The site on this AA1-like domain-containing protein from Chaetomiaceae posed an awkward chemical problem. Much of it consisted of strands and a turn rich in glycine, serine and alanine, with exposed backbone and few large side chains to grip. Hydrophobic and charged residues lay scattered around them. Every structure and change in binding described here was computed, and none was measured.

Target sequence: MHVSSGLITYALSFAALATATLALEPWLISELTTFSPPDRPGSSPHSVINATISDPNDQTPVTAFCAATWTFEESPYGTVNACSEVPGGRWRFAMLEAADGEPSPTTNFKLRFELDKDGQTLAGTASFRVGENLSGLCSAGGVCSFSLKKENTPFAVKQTLEN

Starting minibinder, 84 residues: MKFTRKQVKEKLKYRQRVLKREGLKSEIYAKLLDDGNADVITKIEDGYFKQKLEPDGDDGLDDVEEITEEDFKNMLKYFEDILD

The binder's first helix ran past target D39, C138 and G142, while its loops and strands covered target G131 and G136 to G141. Each mutant was made from the current lead, initially this design. Residues belong to the binder unless marked as the target's.

## Mutant 1

D to E at position 46, with V to I at position 64, was predicted to bind more weakly. The longer E46 kept its charge but lost the salt bridge to target K149, suggesting that reach mattered. I64 still touched target L137, although L61 no longer did.

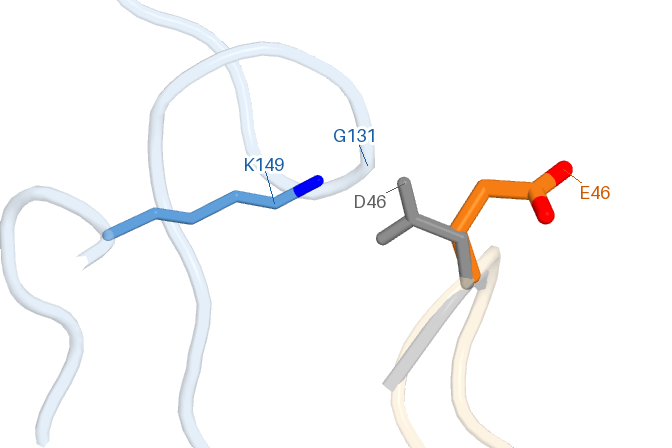
D to E at position 46 near target G131 and K149, with the old side chain gray, the new one orange and target residues blue. Throughout, dashed lines are the polar contacts of just the one model drawn; some don't hold up in repeat predictions, and the text doesn't count them.

## Mutant 2

Swapping L to I at position 19 and I to Y at position 44 was computed to be unfavorable. I19 stayed against target C138. Y44 gained a hydrogen bond to that residue's backbone, but R15 lost its own, and Y14 left target G141 and G142. The rearrangement may have cost more than it gained.

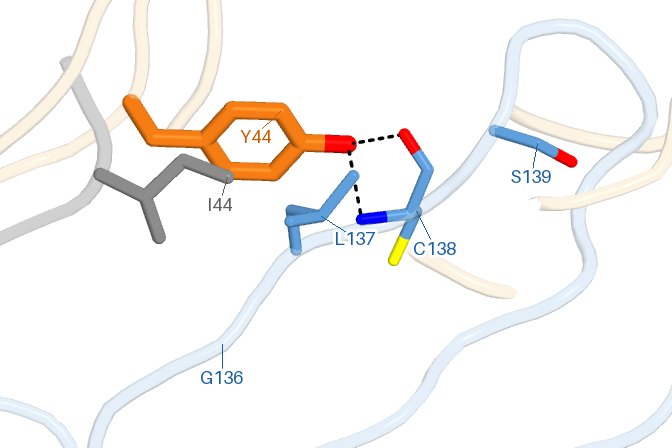
I to Y at position 44, beside target L137 and C138.

## Mutant 3

R to K at position 21, L to F at position 24 and Q to F at position 51 gave a mutant predicted to bind far more weakly. It could not be placed reliably, leaving the cause unclear. Previously, R21 had paired with target D39, and L24 had nestled against target T107, V130 and F146, where a ring may fit poorly.

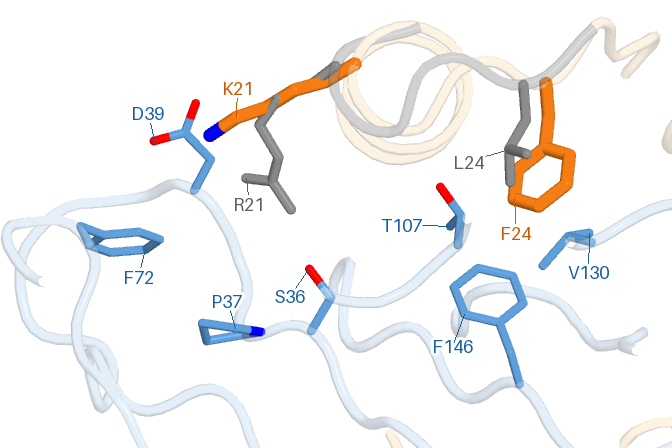
L to F at position 24 and R to K at position 21, with target D39, T107, V130 and F146.

## Mutant 4

I to R at position 44 plus D to S at position 46 was computed to be strongly unfavorable, and no dependable complex emerged. Plausibly, it was costly to put a charge beside hydrophobic target L137 while removing the partner of target K149.

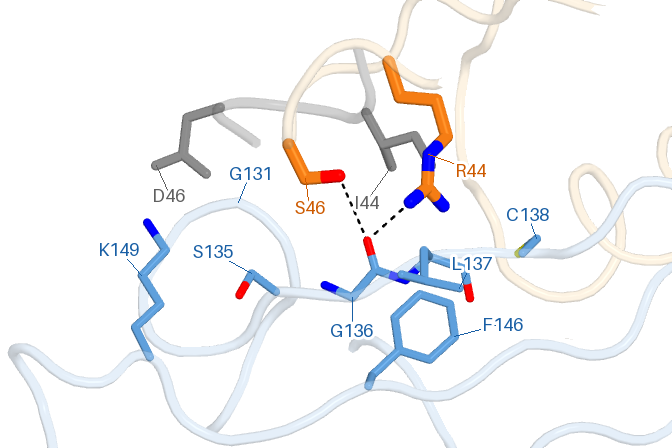
I to R at position 44 and D to S at position 46, near target L137 and K149.

## Mutant 5

With V to R at position 18 and D to E at position 46, the design was predicted to bind more weakly. R18 added hydrogen bonds to target S36 and the backbone of target P37 and G142. However, E46 again missed target K149, and R15 lost its packing against target S139 and A140, which may have outweighed those gains.

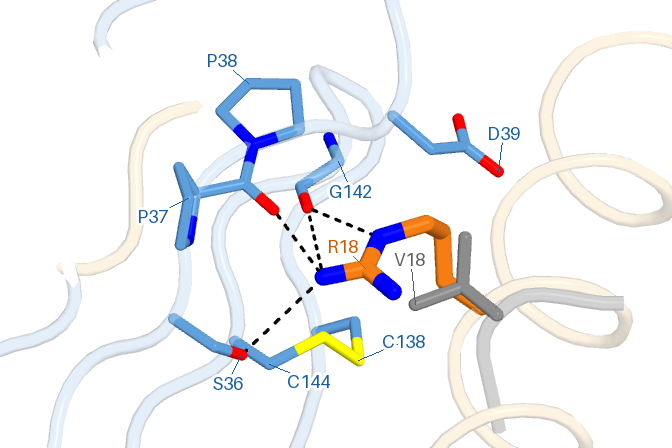
V to R at position 18, among target S36, P37, C138 and G142.

## Mutant 6

F to W at position 49, with L to V at position 53, left predicted binding about the same and was not kept. W49 added a hydrogen bond to the backbone of target G136, while the shorter V53 no longer reached target A140. Gains and losses may have cancelled.

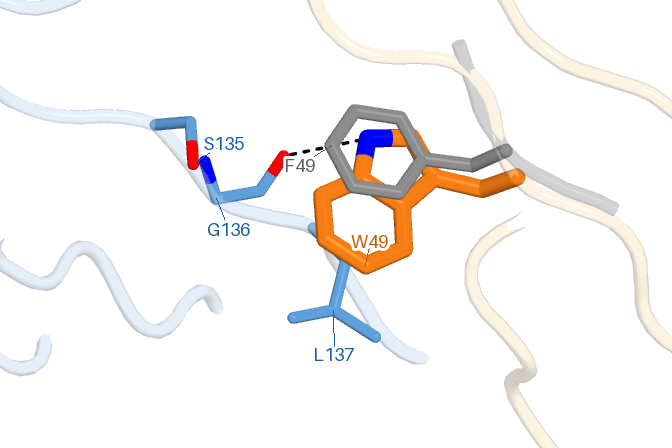
F to W at position 49, beside target G136 and L137.

## Mutant 7

L to Y at position 24 and L to E at position 61 were together computed to be highly unfavorable. The binder's placement became uncertain. Both leucines had covered hydrophobic surface, L24 at target V130 and F146 and L61 at target L137, which probably suited a bulky phenol and a carboxylate less well.

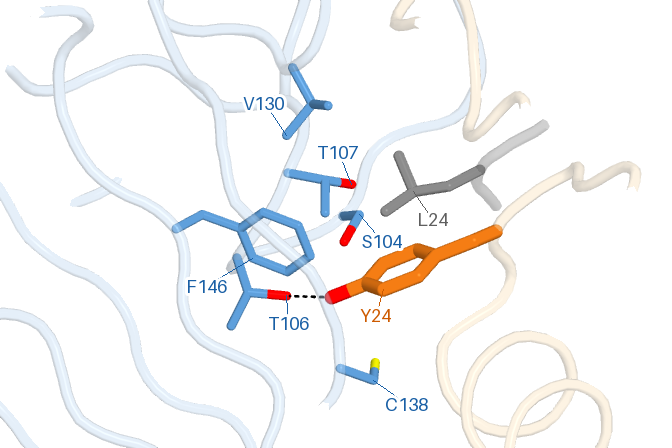
L to Y at position 24, near target T107, V130 and F146.

## Mutant 8

The mutant carrying E to D at position 45, Q to F at position 51 and D to V at position 81 was predicted to bind much more weakly. Of the original residues, only E45 had a steady contact, with target G131. Without a trustworthy new arrangement, the contacts did not explain the loss.

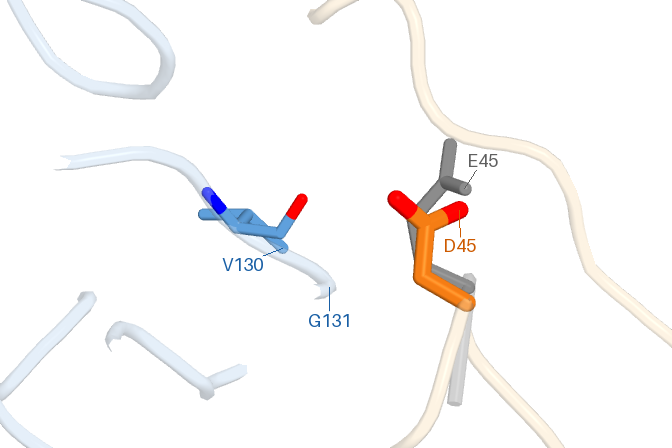
E to D at position 45, near target V130 and G131.

## Mutant 9

R to M at position 15, with Y to N at position 78, was predicted to bind more tightly and became the current lead. M15 gave up arginine's hydrogen bond to target C138 but stayed against target S139 and A140. Position 78, in the second helix, made no steady contact.

Elsewhere, R21 met target F72, E22 met target F146, and Q51 bonded to the backbone of target A140. An uncharged side chain at the turn may have helped the interface settle, though neither swap was tested alone.

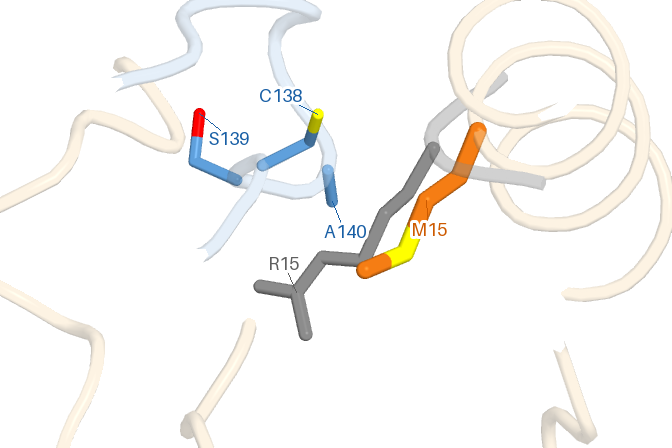
R to M at position 15, beside target C138, S139 and A140.

## Mutant 10

Combining K to W at position 11, D to W at position 46 and L to E at position 61 was computed to be strongly unfavorable. W11 gained a hydrogen bond to the backbone of target A140. That apparently could not offset W46 losing the bridge to target K149 and E61 withdrawing from hydrophobic target L137 and V143.

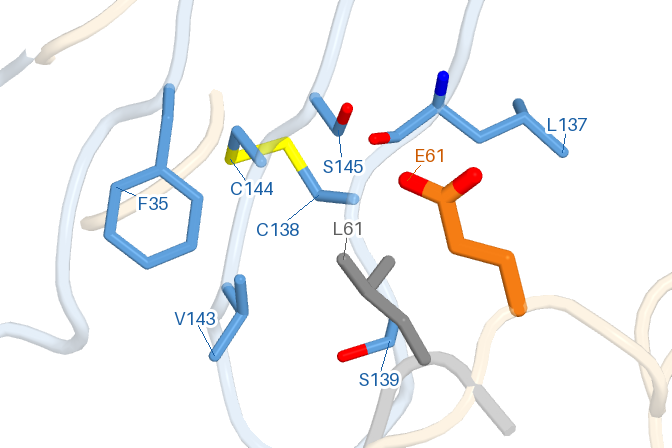
L to E at position 61, near target L137, S139 and V143.

## Mutant 11

L to K at position 19 plus R to K at position 21 was predicted to bind more weakly. K21 exchanged packing against target F72 for a salt bridge to target D39. K19 still touched target C138, but its charge may have been unwelcome beside that nonpolar side chain.

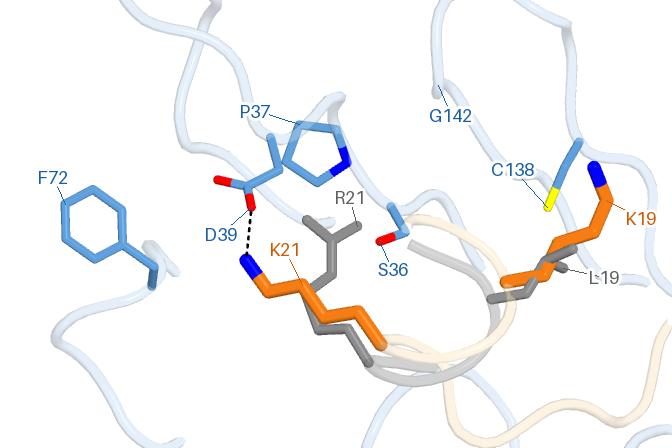
L to K at position 19 and R to K at position 21, with target D39, F72 and C138.

## Mutant 12

F to L at position 3, with F to Y at position 49, was computed to be favorable, and both swaps joined the current lead. Y49 preserved the ring's contacts with target G136 and L137 and added a hydrogen bond to the backbone of target G136. Position 3 had no steady contact, making Y49 the likelier contributor. Still, W49 had made that bond in a mutant with no net gain.

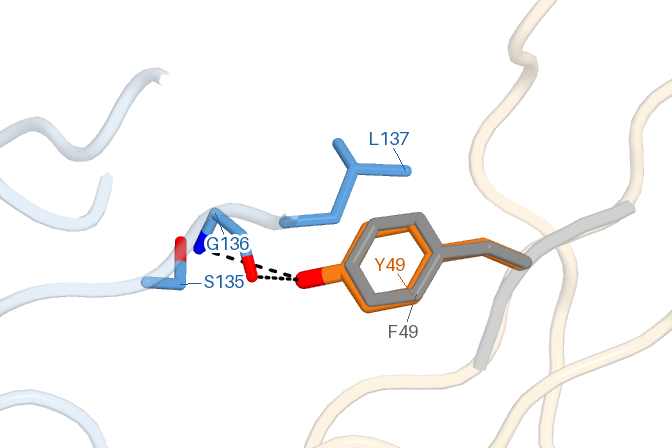
F to Y at position 49, beside target G136 and L137.

## Mutant 13

T to V at position 42, G to P at position 47 and K to R at position 52 gave a design predicted to bind more tightly, and all three were carried forward. Only P47 touched the target, at G136. The hydrogen bond from Y49 moved to the backbone of target C138, E22 gained a backbone bond to target S104, and I44 left target L137. Proline may have stiffened the loop usefully, but its effect was not isolated.

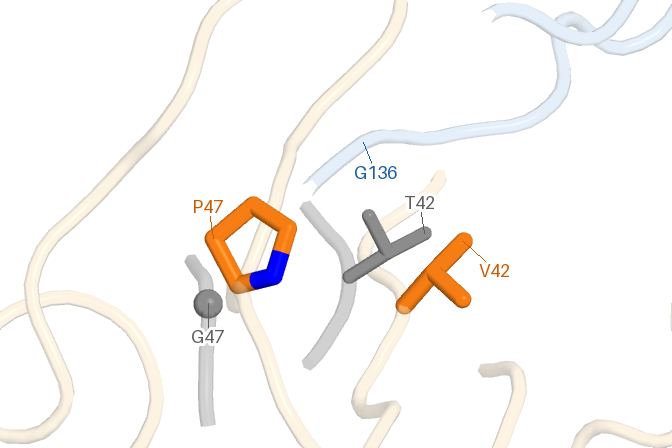
G to P at position 47 and T to V at position 42, with target G136.

## Mutant 14

Swapping Q to L at position 51 and L to F at position 61 was computed to be unfavorable. F61 spread over more of the target's strands, but L51 could not replace glutamine's hydrogen bond to the backbone of target A140. Y49 also lost target C138. Broader packing seemed a poor substitute for these bonds.

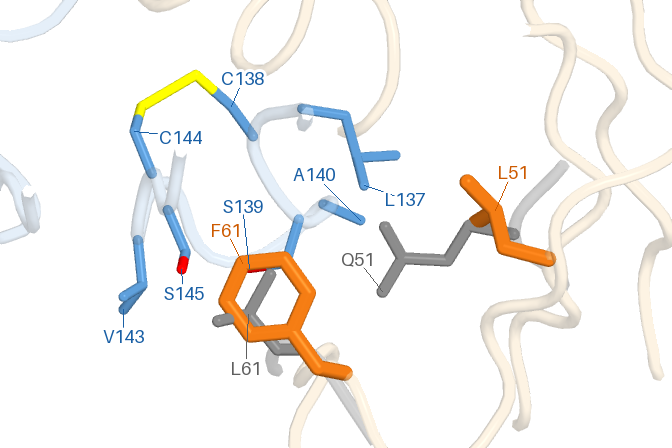
Q to L at position 51 and L to F at position 61, with target L137, S139, A140 and V143.

## Mutant 15

With D to N at both positions 46 and 59, the design was predicted to bind far more weakly. N59 preserved the contacts with target S139 to G141. Neutral N46 lost the salt bridge to target K149 and a backbone bond to target G136, making it the more probable cause.

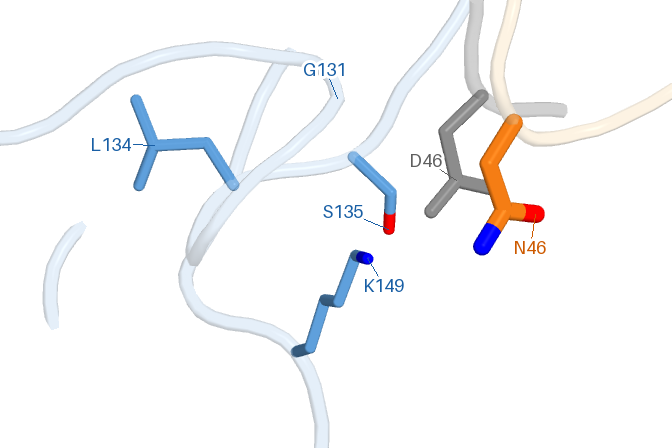
D to N at position 46, near target S135 and K149.

## Mutant 16

R to K at position 17, E to D at position 22 and D to N at position 46 were together computed to be highly unfavorable. D22, presumably too short, lost the hydrogen bonds to target S36 and T106 and kept only a backbone bond to target T107. N46 again merely grazed target K149, while position 17 had little contact to lose.

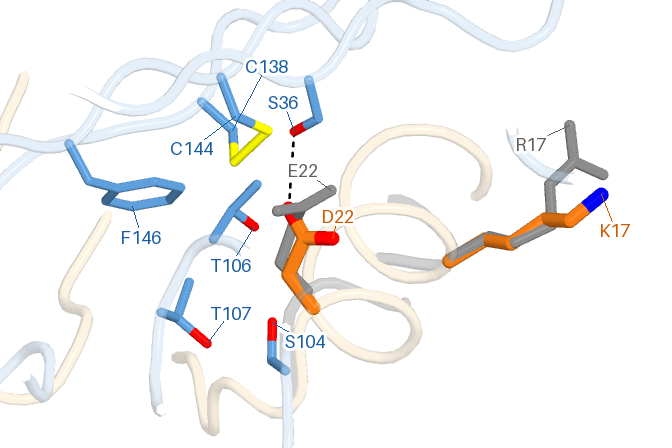
E to D at position 22 and R to K at position 17, with target S36, T106 and T107.

## Mutant 17

Q to F at position 51, with V to A at position 64, was predicted to bind much more weakly. F51 lost glutamine's hold on target S139 and A140, and the small A64 only brushed target L137. All three mutants containing F51 fared badly, though each carried other swaps.

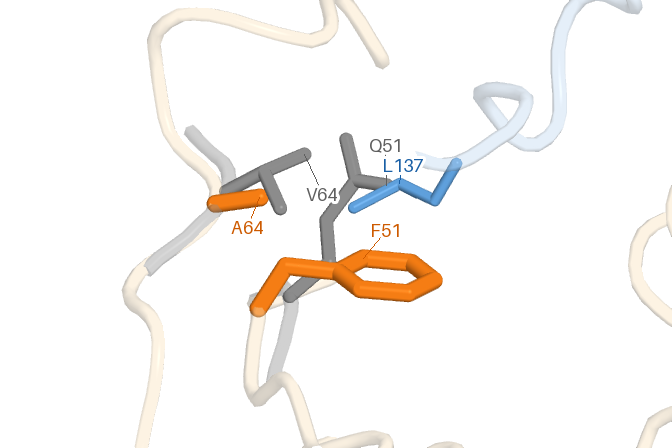
Q to F at position 51 and V to A at position 64 near target L137, with the old binder laid onto the new pose.

## What the predictions favored

The best design was mutant 13, which also carried the swaps of mutants 9 and 12. It was predicted to bind far more tightly than the start, with a confidently modelled interface.

Final sequence: MKLTRKQVKEKLKYMQRVLKREGLKSEIYAKLLDDGNADVIVKIEDPYYKQRLEPDGDDGLDDVEEITEEDFKNMLKNFEDILD

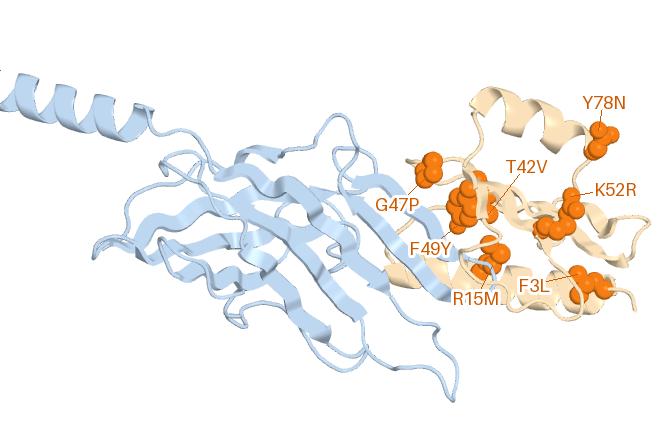
The final complex, with the target pale blue, the binder pale orange and side chains that differ from the start as orange spheres.

The predictions favored two acids of particular length: glutamate at position 22 to reach target S36 and T106, and aspartate at position 46 to pair with target K149. They also favored hydrogen bonds to the target's exposed backbone, from Y14 to target D39, Y49 to target C138, Q51 to target A140 and the main chain of D59 to target G141.

Around these, the preferred design used moderately sized nonpolar side chains: M15 on target A140, V18 and L19 on target C138, L24 on target V130 and F146, P47 on target G136, L61 on target V143 and V64 on target L137. R21 rested against target F72.

Because swaps always came in groups, the cautions remained inferences. The predictions argued against replacing D46, shortening E22 or V64, placing rings at position 24, making position 51 hydrophobic, and adding charge at positions 18, 19, 44 or 61.